User: The target is a YbjN domain-containing protein from Schaalia, and the binder is a 91-residue minibinder.

Target sequence: MWFRKKADAAEVTMPVTLDRLEEAMKRKEWSYERHENYLSSIFESFGTVIELGSENRFFSVYVWSSAYYDDGSRFDEALAWAEQWNENTIFGTARPYVDDDGDLMMRVDTSMLTLSGLSDEQLDEFLDIAIACGVQAVDAYVKDLGIEEKRRSESDD

Starting binder: SKSEYFEYIFKQLKKFFIYFINEFGDDYGLDVEEIIELISDAKSAEELDAILLKVAKKVNETSKKFTEEQIFLNVLAAKVEIYIEDQKKNS

Structure prediction before any mutation:
């Protein structure tokens, strides 16, 4: 008597949900806070938000640097950087913005369409790529513009 | 202008898609010349999305593991969907 293991088993795909994204964070042992419709994490050099898109057709990984300018005077320089970055890579769309505190931030968005759902392995792999590419982008931004790092949690006003 | 911005982004989406087809199309048994012509002739993001979903289905059917090519297509597809949503907000 013998039994067959799942050496050739097809990956089971299921819809991406916030619960499944949270379980992926747990599998990766990444710290996070769960909110009603998104997950957030703040690390020393970057922050991230993970949320579901319109009608759960895609999900998005937002990454931003903890380094920033404290006013919008360099917005055009940041925009020129982002435009050049965005022309050269599909992984991550950089967009500068001025937040409610008047700080000039750079956010990098990576989204993935989930046509028929994802397996847990696929979900874990995409999250690794989206975070790595997002971090690479914001690190390049900080380096290219020579930004002195200021941690957002230390500058609470 | 908004119209010039949207036309620029649409051209960039086509560029990324054509790049994928040139680099990987043969690996998945796609007719590279035919698909590039369809992409080039697409007049709207909805037409581009339709082509992209058919290509993504073929790539997914051929692969047994989630690959960089599948990730590329699904990221591109999300960018097209976001473009469509943005275009509707600004029409």
């Amino acid at each position: 008597m013998w039994f067959r293991k799942k050496a050739d088993a097809a990956e089971v795909t299921m819809p991406v949900t916030l619960d499944r994204l949270e379980e992926a964070m747990k599998r990766k042992e990444w710290s996070y806070e769960r909110h009603e419709n998104y997950l957030s994490s703040i690390f020393e050099s970057f922050g991230t938000v993970i949320e579901l898109g319109s009608e759960n057709r895609f999900f998005s990984v937002y990454v931003w640097s903890s380094a920033y300018y404290d006013d919008g005077s360099r917005f055009d320089e940041a925009l020129a950087w982002a435009e050049q970055w965005n022309e050269n890579t599909i992984f991550g769309t950089a967009r500068p913005y001025v937040d409610d505190d008047g700080d000039l931030m750079m956010r990098v968005d990576t989204s993935m369409l989930t046509l028929s759902g994802l397996s847990d392995e696929q979900l874990d792999e995409f999250l690794d790529i989206a975070i790595a590419c997002g971090v690479q982008a914001v690190d390049a931004y900080v380096k290219d513009l020579g930004i002195e790092e200021k941690r957002r949690s230390e500058s609470d006003d | 202008s908004k119209s010039e911005y949207f036309e620029y982004i649409f051209k960039q989406l086509k560029k990324f898609f054509i790049y994928f087809i040139n680099e990987f199309g043969d690996d998945y048994g796609l007719d590279v010349e035919e698909i590039i012509e369809l992409i080039s002739d697409a007049k709207s993001a909805e037409e581009l999305d339709a082509i992209l979903l058919k290509v993504a289905k073929k790539v997914n059917e051929t692969s047994k593991k989630f690959t960089e090519e599948q990730i590329f297509l699904n990221v591109l597809a999300a960018k097209v969907e976001i473009y469509i949503e943005d275009q509707k907000k600004n029409s």

Where do they meet?

Expert: The site combines hydrophobic target residues, including F58, I90, F91, M112, L113 and I129, with charged ones such as R57 and E87. The binder's helix 4 covers most of it, helped by helix 1 and the loop before helix 4. Every structure and outcome here reflects a model's prediction, not a laboratory measurement.

User: What happens with the binder mutations F66Y, V75A and E85K?

Expert: Computed binding goes down sharply. In the starting binder, loop residue F66 touches target M112, Q122 and E125. On helix 4, V75 meets target I90 and F91, and E85 hydrogen-bonds to target S54. The candidate has no reliable pose, so its contacts cannot explain the drop. The start remains the incumbent, the best design so far and the base for each new candidate.

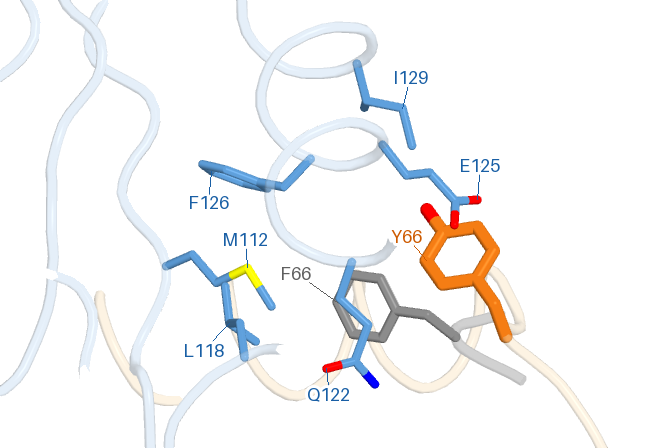
F66Y laid onto the earlier pose, with the old side chain gray, the new one orange, and target residues including M112, Q122 and E125 blue. Here and below, any dashes link polar atoms that lie close in one sampled model; the text counts only contacts that most of the models share.

User: How about F16M, F66I and I82T?

Expert: This candidate scores far below the incumbent. Besides changing the loop, it replaces helix 1's F16, which lies against target T89 and I90, and helix 4's I82, which meets target F58. Reduced hydrophobic coverage is plausible, but the new arrangement is too uncertain to tell.

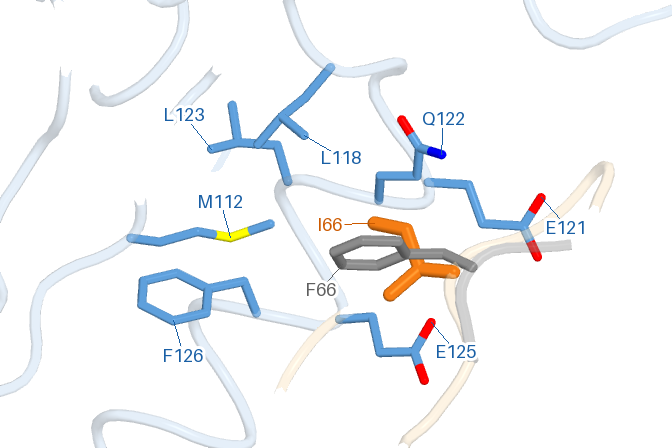
F66I laid onto the earlier pose, near target M112, Q122, E125 and F126.

User: And F66V alone?

Expert: Predicted affinity is much higher, making this the incumbent. Where phenylalanine touches target M112, Q122 and E125, valine touches E125 and F126. The compact side chain may seat the loop more comfortably against that target helix. Elsewhere, binder N74 gains packing against target L113 but loses their backbone-to-backbone hydrogen bond.

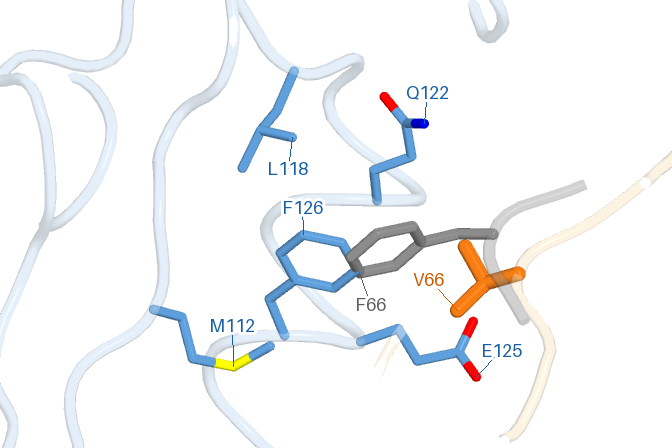
F66V beside target M112, Q122, E125 and F126.

User: What do I71Y, F72Q and E85A do?

Expert: They send computed binding steeply down. On the incumbent's helix 4, I71 nestles among target M112, F126 and I129, F72 covers target I90 and F91, and E85 rests against target F58. Tyrosine could crowd the first patch and glutamine could be too polar for the second, though no dependable pose supports either idea.

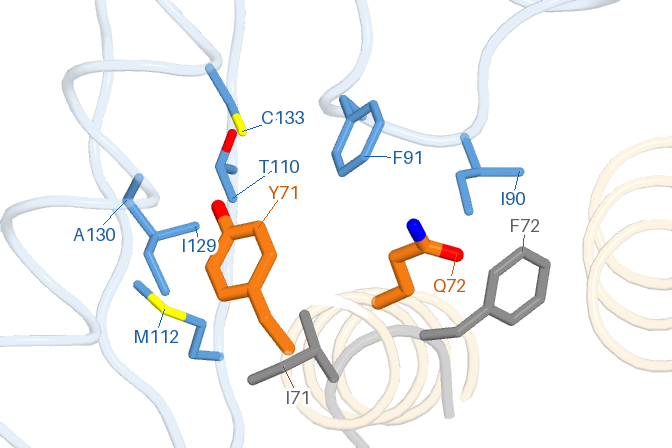
I71Y and F72Q with target I90, F91, M112 and I129.

User: What about Y8N, L76M and A77L?

Expert: Predicted affinity is far lower. On helix 1, Y8 hydrogen-bonds to target E87, while asparagine finds no lasting partner, perhaps because it is shorter. On helix 4, M76 meets target I90 more fully than leucine does, and L77 keeps contact with target L113. The binder also shifts, separating its V75 from target I90, so the cause is hard to assign.

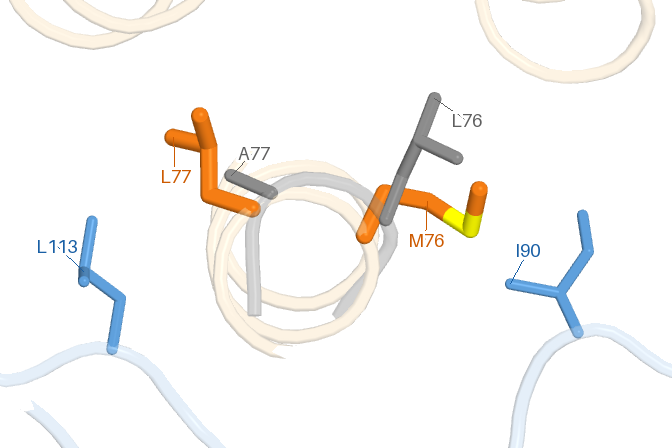
A77L and L76M beside target I90 and L113.

User: How does V75T fare by itself?

Expert: It scores far below the incumbent. Valine touches target I90, F91 and M112, and threonine keeps only I90 and F91. Binder N74 also loses target M112. Threonine swaps a methyl for a hydroxyl, and here that hydroxyl shows no hydrogen bond to the target, suggesting a cost for burying an unpaired polar group.

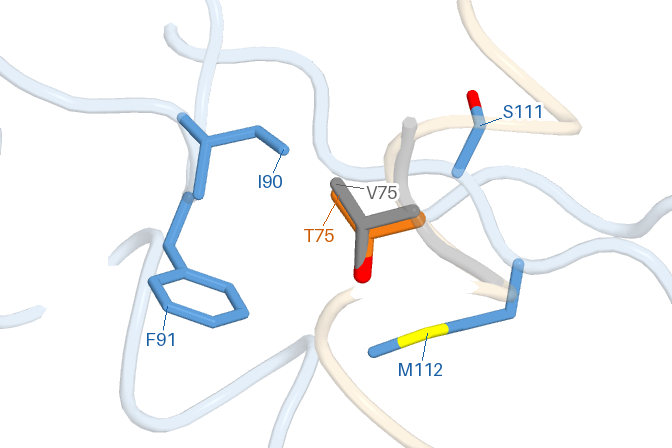
V75T among target I90, F91, S111 and M112.

User: What comes of I71T, E81R and E85Q?

Expert: Computed binding drops a long way, and the binder cannot be placed with confidence. The incumbent's E81, on helix 4, forms a salt bridge with target R57, which arginine would probably repel. Threonine at 71 also offers less hydrophobic surface to target M112, F126 and I129. Neither effect is separated from E85Q.

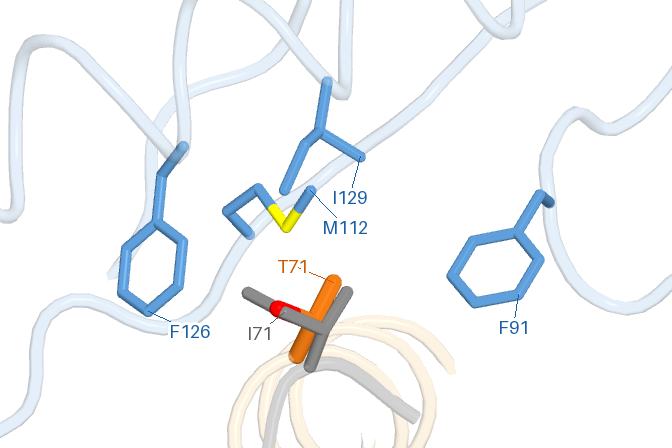
I71T with target F91, M112, F126 and I129.

User: And F72A, N74Y and V75T together?

Expert: The candidate scores below the incumbent. On helix 4, N74 contacts target M112 and L113, whereas tyrosine reaches L113, L118 and F126 in a shifted pose. Meanwhile, binder positions 72 and 75 both lose target I90. The thinner cover there may outweigh anything the new ring adds.

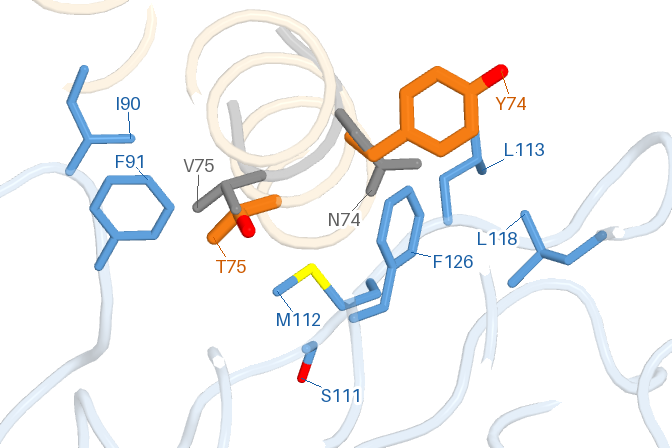
N74Y and V75T near target I90, F91, L113, L118 and F126.

User: What does F72Q do alone?

Expert: Predicted affinity is much lower. Phenylalanine spans target I90 and F91, but glutamine retains only F91. A new hydrogen bond from binder E85 to target S54 does not make up the difference. This target loop seems to favor a broad hydrophobic partner at 72.

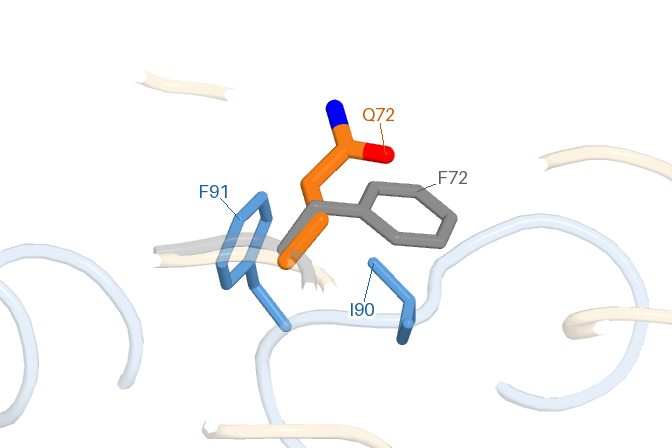
F72Q beside target I90 and F91.

User: How about Q12R, F16H and N74Y?

Expert: Computed binding goes down. On helix 1, arginine at 12 adds target N86 to glutamine's E87 contact. Histidine at 16 keeps target I90, loses T89 and hydrogen-bonds to the E87 backbone. Binder Y74 spreads across target L113, L115, L118 and F126, while binder A78 loses L113. Both candidates with Y74 lose that contact, hinting that the ring disturbs how helix 4 sits.

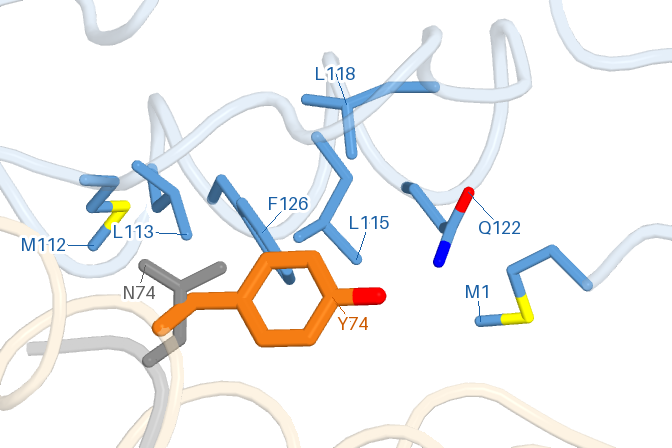
N74Y with target L113, L115, L118 and F126.

User: What happens with F72L, V75D and A78L?

Expert: This scores far below the incumbent, with no trustworthy pose to inspect. Aspartate would put a charge where valine meets target I90, F91 and M112. Helix 4's small A78 lies against the target strand at S111, M112 and L113, where leucine may not fit. Both explanations are tentative, and the ring at 72 disappears too.

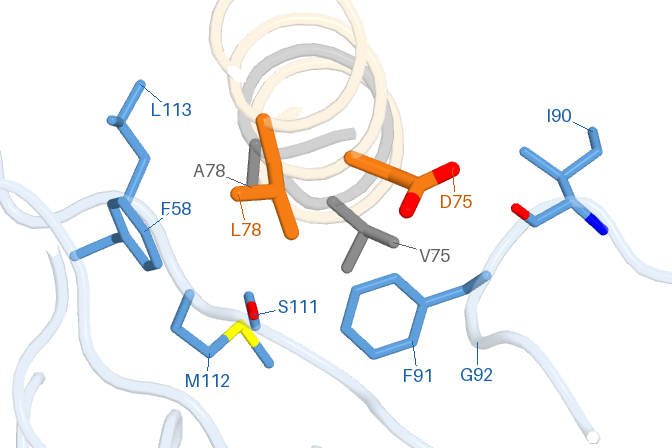
V75D and A78L near target I90, F91, S111, M112 and L113.

User: And L76I, A77K and E81D?

Expert: Predicted affinity is far lower. In the incumbent, L76 grazes target I90, A77 touches target L113, and E81 pairs with target R57. The shorter aspartate might strain that salt bridge, and lysine brings charge beside a hydrophobic residue, but the candidate's placement is unresolved.

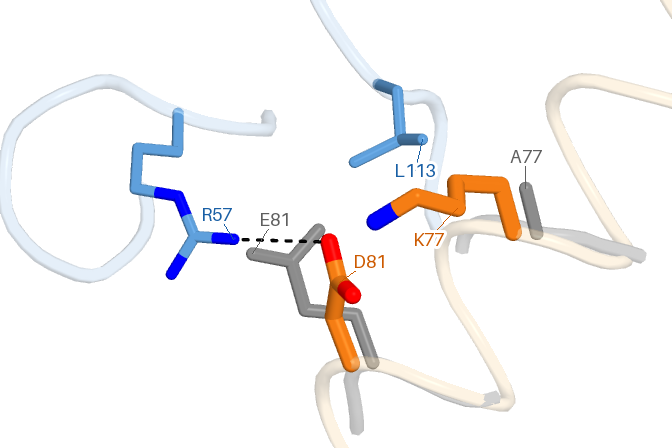
E81D and A77K with target R57 and L113.

User: What about F16W, A77G and D86E?

Expert: Computed binding goes up, and all three mutations join F66V in the incumbent. Tryptophan keeps target I90 but loses T89, glycine only brushes target L113, and position 86 on helix 4 has no stable target contact before or after. These local changes do not explain the gain. The pose shifts, however, bringing helix 3's N60 against target L115 and restoring the backbone-to-backbone bond between binder N74 and target L113, which may help.

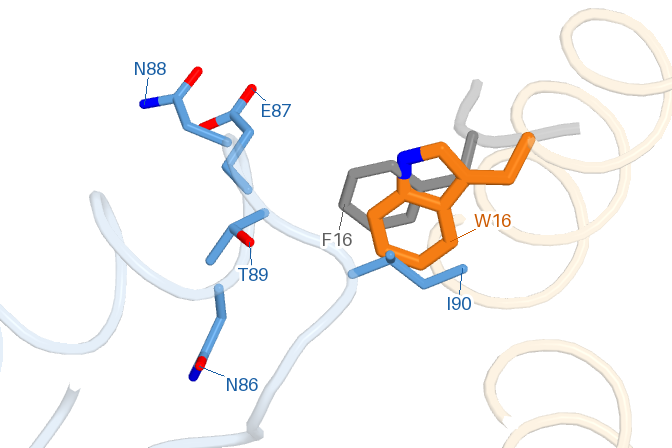
F16W beside target E87, T89 and I90.

User: How do Q12R, E68P and V75T fare?

Expert: The candidate scores above the incumbent and replaces it. Glutamine at 12 hydrogen-bonds to the target's E87 backbone, whereas arginine forms a salt bridge with E87 and bonds to the N86 backbone. Position 68, early in helix 4, has no persistent target contact either way. Threonine at 75 keeps target I90 and F91, loses M112 and hydrogen-bonds to the S111 backbone. That partner, absent with V75T alone, may make the hydroxyl acceptable here. Helix 3 also engages further, with L53 meeting target L113, A56 meeting target L115, and the N60 backbone bonding to target Q122. No single mutation can take the credit.

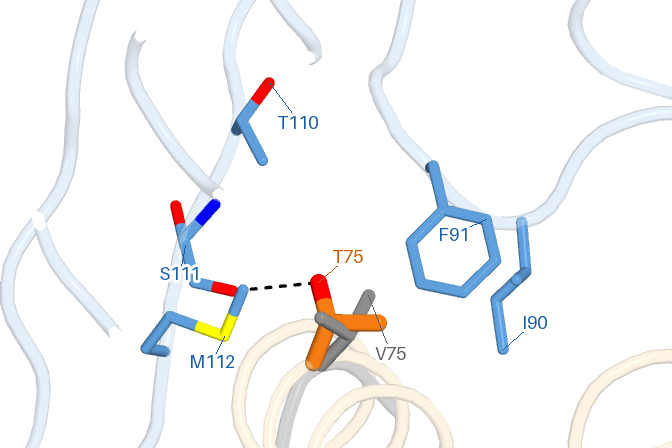
V75T with target I90, F91, T110, S111 and M112.

User: What do Y8F, I71M and A78V do?

Expert: Computed binding falls sharply, and no convincing pose emerges. Phenylalanine lacks the hydroxyl that binder Y8 offers target E87. Methionine reshapes a side chain fitted among target F91, M112, F126 and I129, and valine adds bulk where alanine meets target F58, S111 and M112. Any of these could contribute.

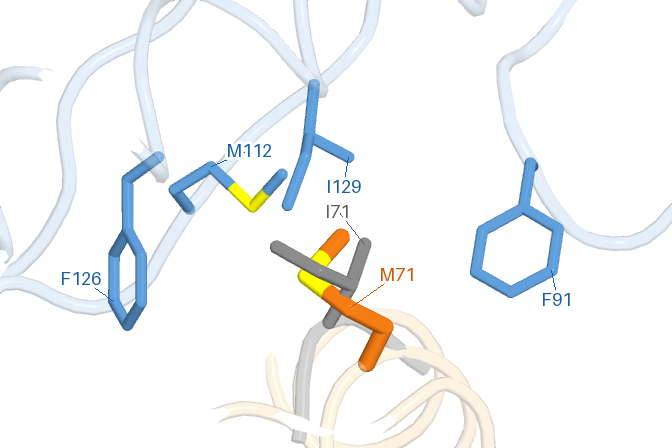
I71M among target F91, M112, F126 and I129.

User: And W16L?

Expert: Predicted affinity is essentially unchanged, so the incumbent keeps W16. Leucine touches target I90 just as tryptophan does, suggesting that this contact does not require a large ring. Elsewhere, binder V66 gains target E121 and binder L76 loses target I90.

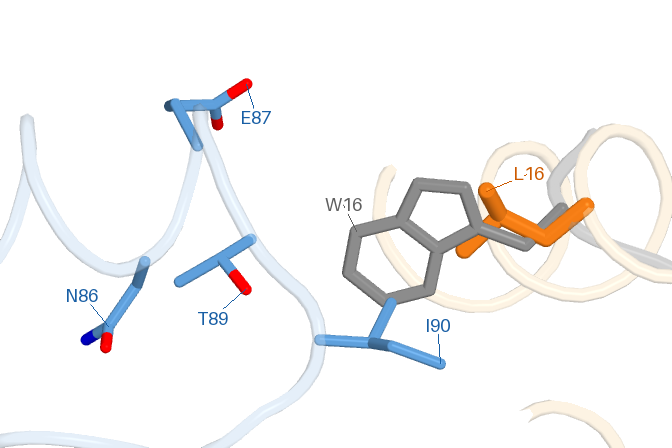
W16L near target E87, T89 and I90.

User: What is the effect of N60D?

Expert: It scores far below the incumbent. Asparagine rests against target L115 and bonds through its backbone to target Q122. Aspartate still hydrogen-bonds to Q122 but leaves L115, and binder L53 and A56 lose target L113 and L115, respectively. A negative charge near those leucines may loosen helix 3, despite a new salt bridge from binder K15 to target E87.

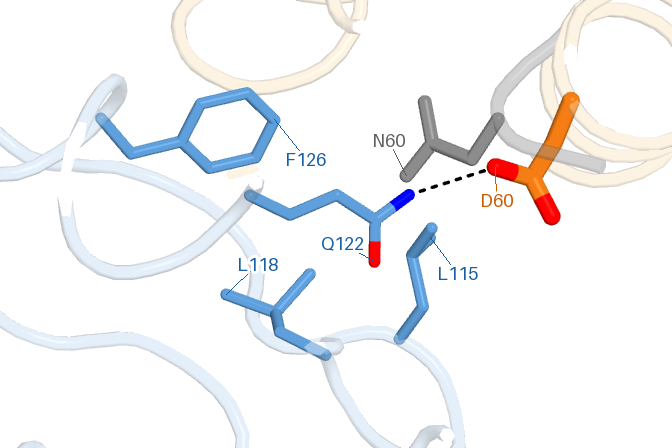
N60D with target L115, L118, Q122 and F126.

User: How about T75L?

Expert: Predicted affinity is much lower. Leucine keeps target I90 and F91 and adds M112, but gives up the hydrogen bond to the S111 backbone. Helix 3 also loses its packing against target L113 and L115. The larger side chain may prop the binder away from them, so extra hydrophobic bulk need not help.

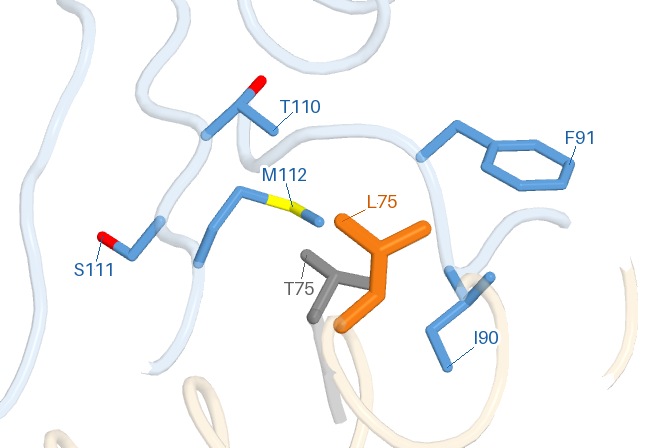
T75L among target I90, F91, S111 and M112.

User: Which design is best overall, and what does this target want from a binder?

Expert: The best carries Q12R, F16W, F66V, E68P, V75T, A77G and D86E. Its predicted affinity is far higher than the start's, and its interface is modelled with confidence.

Final binder: SKSEYFEYIFKRLKKWFIYFINEFGDDYGLDVEEIIELISDAKSAEELDAILLKVAKKVNETSKKVTPEQIFLNTLGAKVEIYIEEQKKNS

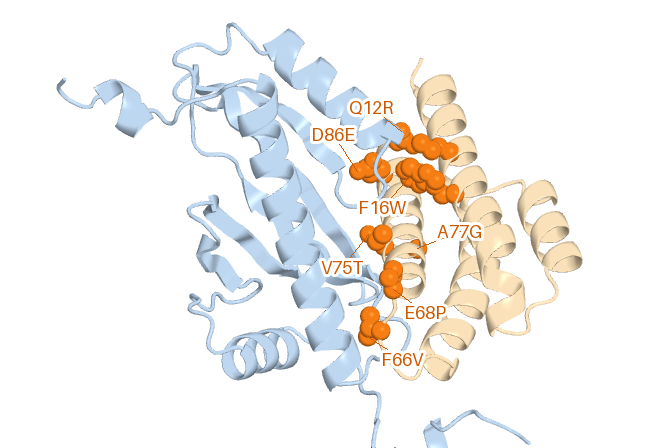
The whole final complex, with the target pale blue, the binder pale orange and side chains that differ from the start as orange spheres.

The predictions favor a closely fitted helix 4, with hydrophobic I71 against target F91, M112, F126 and I129, aromatic F72 over target I90 and F91, and small A78 beside the target strand. Position 75 appears to need a compact side chain: valine, or threonine when it can bond to the target's S111 backbone. Around this core, binder N74 hydrogen-bonds to target L113, binder K79 to target I90 and T93, and acidic E81 pairs with target R57.

Beyond helix 4, they favor valine over phenylalanine at 66, and neutral N60 with L53 and A56 covering target L113 and L115. On helix 1, Y8 and R12 supply polar partners for target E87, while either tryptophan or leucine serves at 16.

The clearest things to avoid, each isolated by a single mutation, are glutamine at 72, aspartate at 60, and leucine or an apparently unpaired threonine at 75. The predictions also disfavor candidates that replace I71, enlarge A78 or alter E81, though those changes appear only alongside others.